# Designing a minibinder for an XRE-family HTH domain

The target is the XRE-family HTH domain of a DNA-binding transcriptional regulator from Bacteroidota.

Target sequence: MPEKTFNRIKIMIVETGRSNNWLAKELGVSITTVSKWCTNTMQPTIESLFEIAAALDVDVRELLVSTKKHS

Starting binder: ESALEEEIEDLEERREFFERQYKRLQRLYKKYSPKGSEEFKEILEALKENIEAQLEYIKEEIEEAEEELEEEEEE

Every structure and binding effect described here is a model's prediction, not an experimental measurement.

## The helices facing target Q43, F50, R61 and F6

What do the binder mutations F18W and E42D do? F18, in helix 1, grazes target Q43, and E42, in helix 2, grazes target R61.

Result: By the model, the mutant is about as likely to bind as the starting design, which remains the baseline, the best design so far. W18 rests more fully on target Q43, while D42 still only brushes target R61.

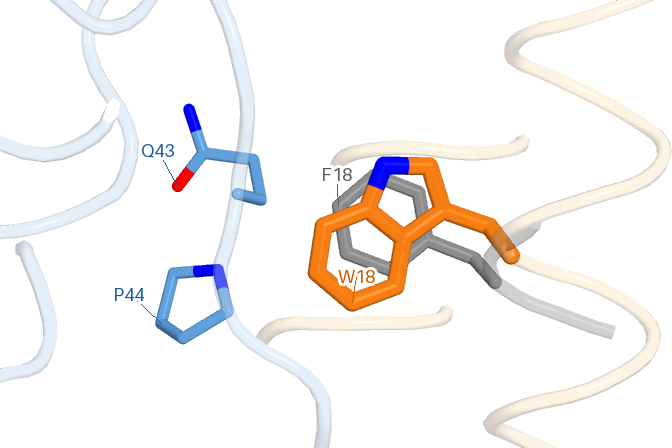
F18W near target Q43 and P44, with the old side chain gray, the new one orange and target residues blue. In every panel, a dashed line is a polar contact in that particular model; the text follows the consensus of the predictions, so the two can differ.

How do E7M and I43F fare? Binder E7 has no steady partner, while I43 sits against target F50 and V60.

Result: The pair is computed to be highly unfavorable, and no reliable complex emerges. A rigid ring may not fit the hydrophobic space that isoleucine fills, though E7M could contribute.

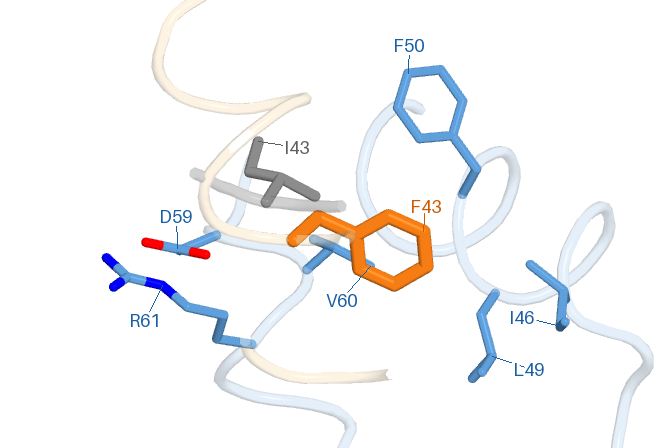
I43F near target F50, V60 and R61.

What about A46I with I51A? In binder helix 2, A46 lies against target R61 and I51 just reaches target I46.

Result: This mutant is far less likely to bind, by the model, and its placement is uncertain. Trimming I51 may remove hydrophobic support, or I46 may sit awkwardly in the binder; the effects cannot be separated.

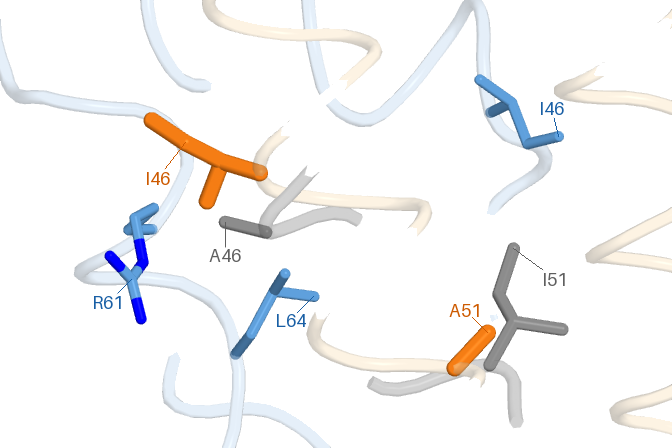
A46I and I51A near target I46, R61 and L64.

What happens with A46V and Y57W? Binder A46 contacts target R61, and Y57 contacts target F6.

Result: The change is computed to be favorable, and both mutations enter the baseline. V46 stays on target R61, while W57 spans target K4 and F6. Binder E7 and E61 gain target M1, though F17 leaves target Q43. The broader ring plausibly covers more of the target's N-terminal loop, but valine may share the credit.

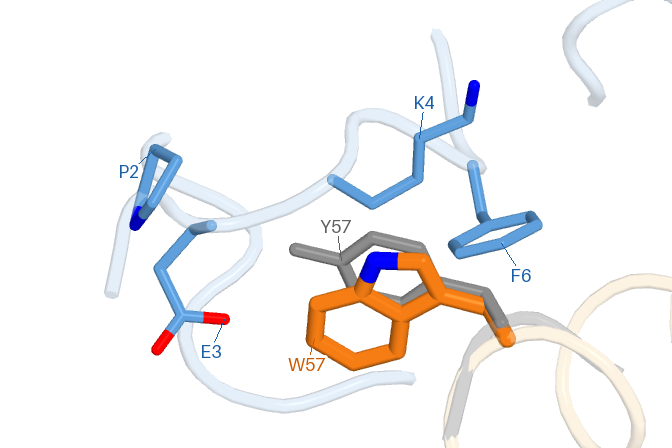
Y57W near target K4 and F6, with the old binder laid onto the new pose.

What follows from F17V, I51V and W57F? Binder F17 touches target T45, I51 touches target I46, and W57 covers target K4 and F6.

Result: The model finds the mutant much less likely to bind and cannot place it with confidence. All three side chains shrink, probably weakening the packing at several sites at once.

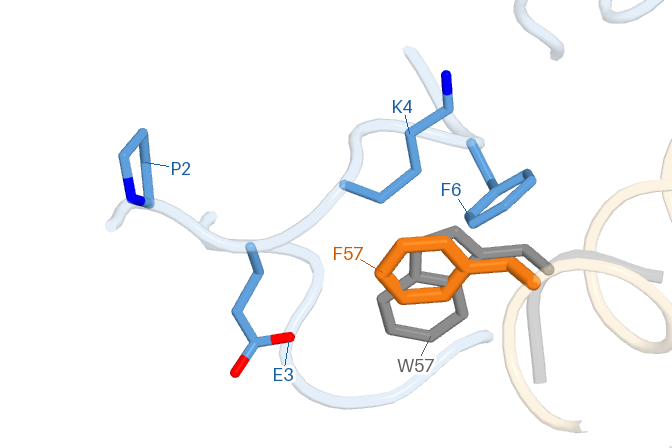
W57F near target K4 and F6.

## Around target I46

Where do R24V and L47I lead? Binder R24, in helix 1, forms a salt bridge with target E47, and L47, in helix 2, meets target F50 and L64.

Result: The mutant is more likely to bind, by the model, and becomes the baseline. V24 gives up the salt bridge and settles on target I46, which binder I47 also reaches while keeping the leucine's partners. Enclosing this hydrophobic residue from both helices seems to outweigh the lost charge pair.

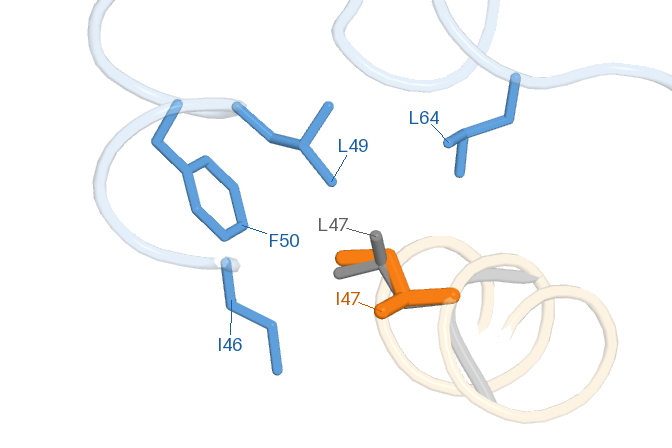
L47I near target I46, F50 and L64.

How does the binder take V24M, V46Y and W57D? V24 rests on target I46, V46 on target R61, and W57 on target K4 and F6.

Result: The set is computed to be strongly unfavorable. M24 only skims target E47, and D57 only skims target H70. Y46 reaches target R61 and L64, but the salt bridges from binder R14 to target E3 and binder E42 to target R61 disappear. Uncovering the nonpolar patches under V24 and W57 is a likely cost.

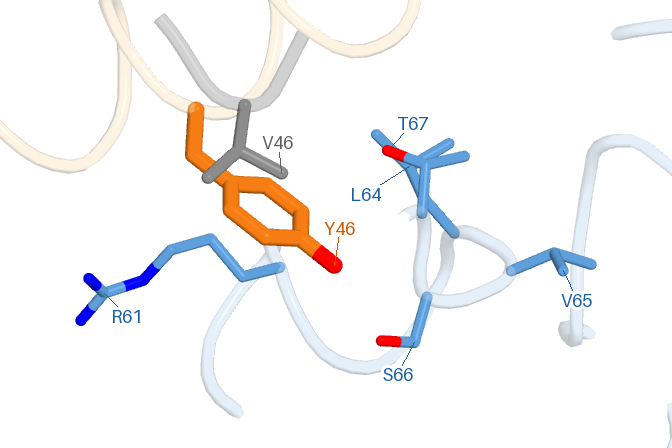
V46Y near target R61 and L64.

What is the effect of I47W and A53V? Binder I47 nestles among target I46, F50 and L64, and A53 lies against target T67.

Result: Binding is far less likely, by the model, which finds no dependable arrangement. Tryptophan is probably too bulky for this enclosed site, although valine could also crowd target T67.

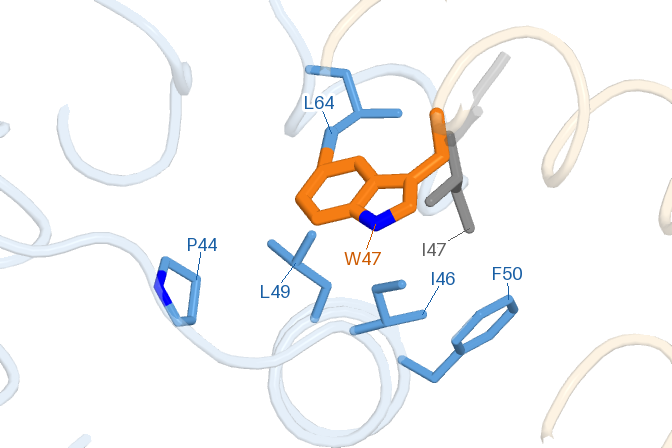
I47W near target I46, F50 and L64.

What do Q21H, V24S and L28F bring to helix 1? Binder Q21 packs against target T45 and I46 and hydrogen-bonds to the latter's backbone. V24 also contacts target I46, and L28 grazes it.

Result: Together they are computed to be very unfavorable, leaving the binder's position unresolved. Histidine may miss the backbone hydrogen bond, and serine offers little hydrophobic cover, but no single cause is isolated.

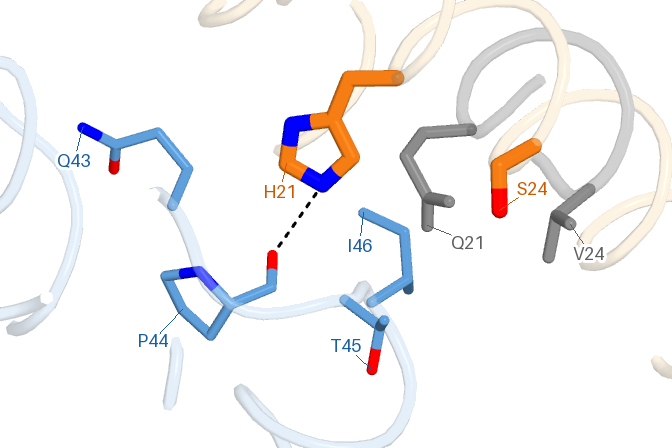
Q21H and V24S near target T45 and I46.

And L28R with I47L? Binder L28 lies at the edge of target I46, while I47 contacts target I46, F50 and L64.

Result: The mutant is less likely to bind, by the model. R28 forms a salt bridge with target E47, but binder L47 and V24 both lose target I46. Again, covering that isoleucine appears more valuable than pairing with the neighboring charge.

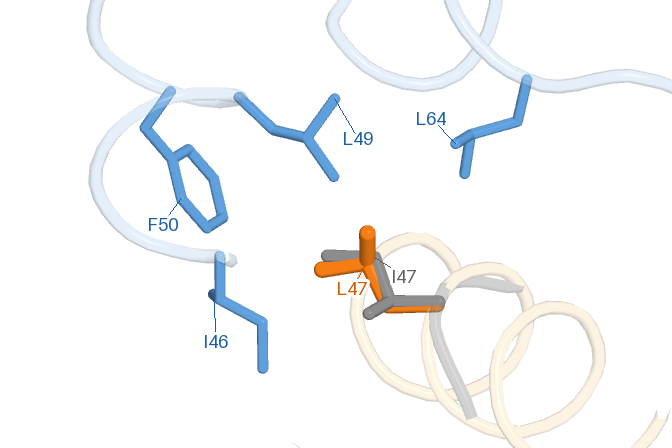
I47L near target I46, F50 and L64.

## The binder's outer surface and the flanks of the site

What comes of P34A, E63V and E75Q? Binder P34 is in the loop between the helices, E63 in helix 2 and E75 at the C-terminus, and none steadily touches the target.

Result: The trio is computed to be favorable and is carried forward. The new residues make no steady target contact either, so the interface does not explain the gain.

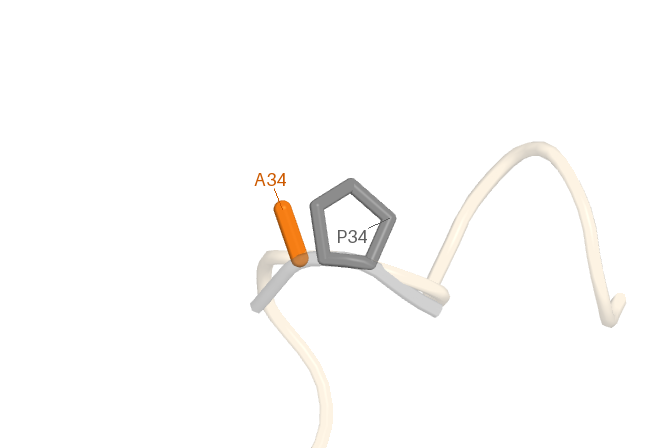
P34A, with no target residue close enough to be drawn.

How do F40L and N50P play out in helix 2? Binder F40 packs against target F50, while N50 touches target L64 and hydrogen-bonds to the backbone of target F6.

Result: By the model, binding becomes less likely. L40 hardly reaches target F50, and P50 contacts target F6 and L64 without the hydrogen bond. Binder E39 and E42 lose their salt bridges to target R61. Proline may distort the helix, and new packing elsewhere on target F6 and F50 does not appear to compensate.

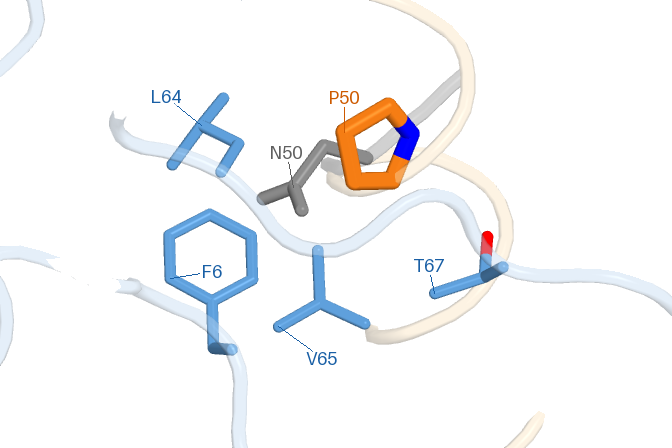
N50P near target F6 and L64.

What about D10N, L28I and E52A? Binder D10 brushes target M1, L28 brushes target I46, and E52 has no steady partner.

Result: These mutations are computed to be unfavorable. I28 keeps its light touch, N10 and A52 have no steady contact, and binder L11 slips off target M1. That loss may matter, but such small shifts explain little.

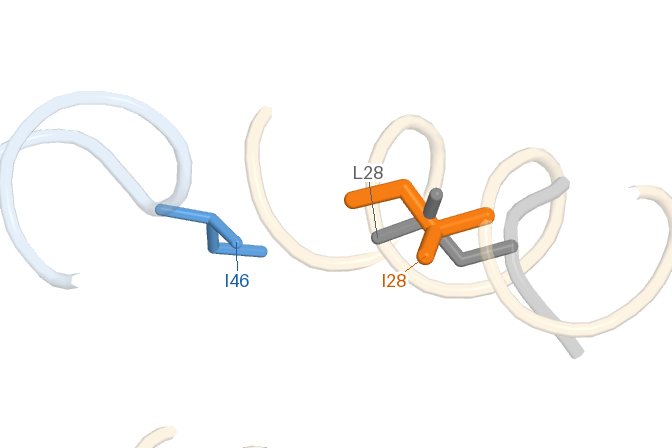
L28I near target I46.

What happens with E7V, L11Y and F40Q? Binder E7 and L11 both lie against target M1, and F40 against target F50.

Result: The model rates this mutant less likely to bind. V7 and Q40 have no steady partners, and Y11 only grazes target M1. Packing thins at both ends of the interface, a plausible cause of the decline.

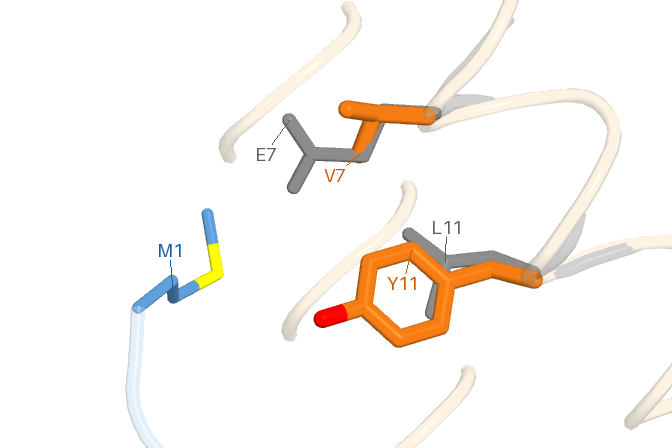
E7V and L11Y near target M1.

## Target M1, F6 and the Q43 to I46 stretch

How do F17L and E61W compare with the baseline? Binder F17 covers target Q43 and T45, while E61 lightly touches target M1.

Result: They are computed to be markedly unfavorable. L17 has no steady contact. W61 packs against target M1 and P2, and binder R14 replaces E7 on target M1. Extra contact with a probably flexible terminus may be a poor exchange for the ring at position 17.

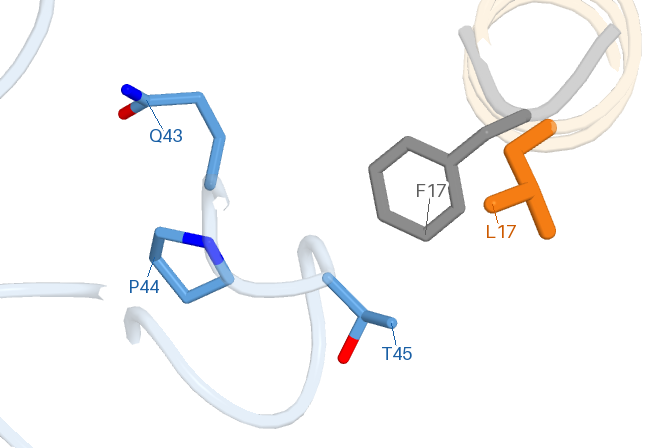
F17L near target Q43 and T45.

What do L25M and Q54R do? Binder L25 rests on target I46, and Q54 on target F6.

Result: The mutant is much less likely to bind, by the model. Both new residues keep those partners, but binder N50 loses its backbone hydrogen bond to target F6, L11 leaves target M1, and I43 leaves target V60. The longer side chains may nudge the binder out of its fit.

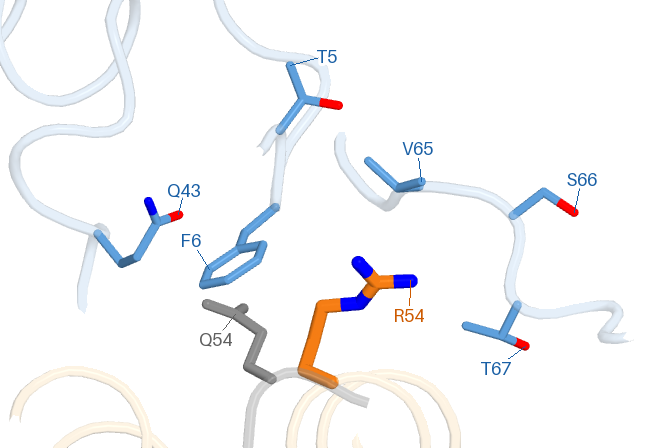
Q54R near target F6 and Q43.

What is the effect of E7Q and K59E? Binder E7 contacts target M1, and K59 has no steady target contact.

Result: The pair is computed to be favorable and joins the baseline. Q7 still lies on target M1, and E59 remains unengaged. Removing a charge beside methionine might help, but the contacts give no clear reason.

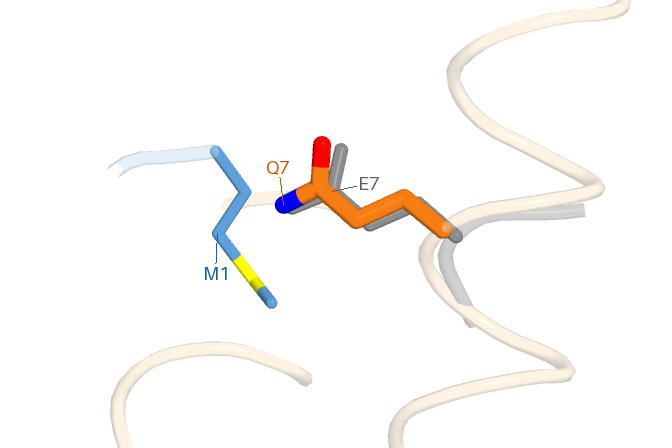
E7Q near target M1.

How do F18W and Q21D fare together? Binder F18 rests on target Q43, while Q21 contacts target T45 and I46 and hydrogen-bonds to the latter's backbone.

Result: By the model, this mutant is far less likely to bind. W18 and D21 retain those contacts, including the hydrogen bond, while binder F17 loses target Q43 and I47 picks up target L64. F18W was tolerated in an earlier background, so suspicion falls on aspartate, whose charge may be costly to bury near target E47.

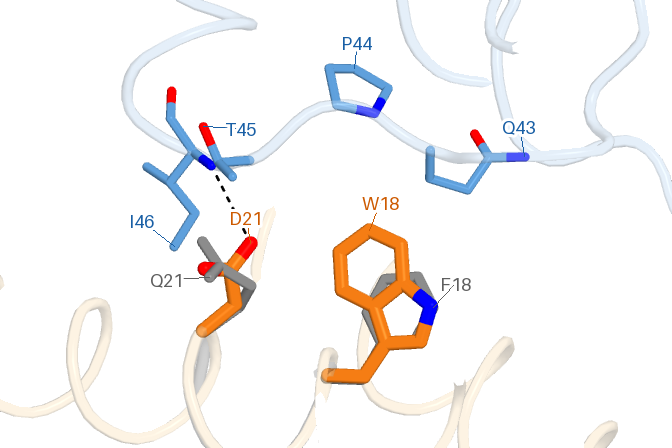
Q21D and F18W near target Q43, T45 and I46.

## What the target wants

The best design carries E7Q, R24V, P34A, A46V, L47I, Y57W, K59E, E63V and E75Q. By the model, it is far more likely to bind than the starting design, and its interface is confidently predicted.

Final binder: ESALEEQIEDLEERREFFERQYKVLQRLYKKYSAKGSEEFKEILEVIKENIEAQLEWIEEEIVEAEEELEEEEEQ

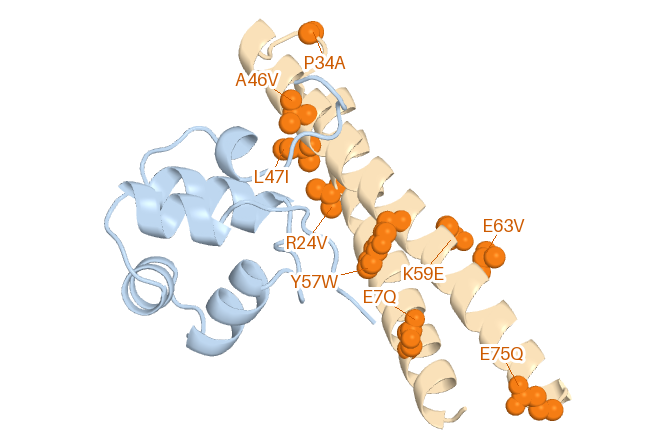
The final complex, with the target pale blue, the binder pale orange and side chains that differ from the start as orange spheres.

The predictions favor compact hydrophobic packing at the center. Binder V24, L25, I47 and I51 surround target I46, while F40, I43 and I47 cover target F50. Aromatic rings suit the flanks, with binder F17 and F18 on target Q43 and W57 across target M1, K4 and F6.

They also favor neutral amides at binder Q21 and N50, which hydrogen-bond to the target backbone, and at Q54 beside target F6. Binder V46 lies on target R61, to which E39 and E42 form salt bridges, and R14 pairs with target E3.

Because mutations come in groups, the cautions are inferences. The predictions argue against large rings at binder positions 43 and 47, smaller residues at 17, 40, 51 and 57, a charge at 21 or 54, proline at 50, and trading cover of target I46 for a salt bridge to target E47.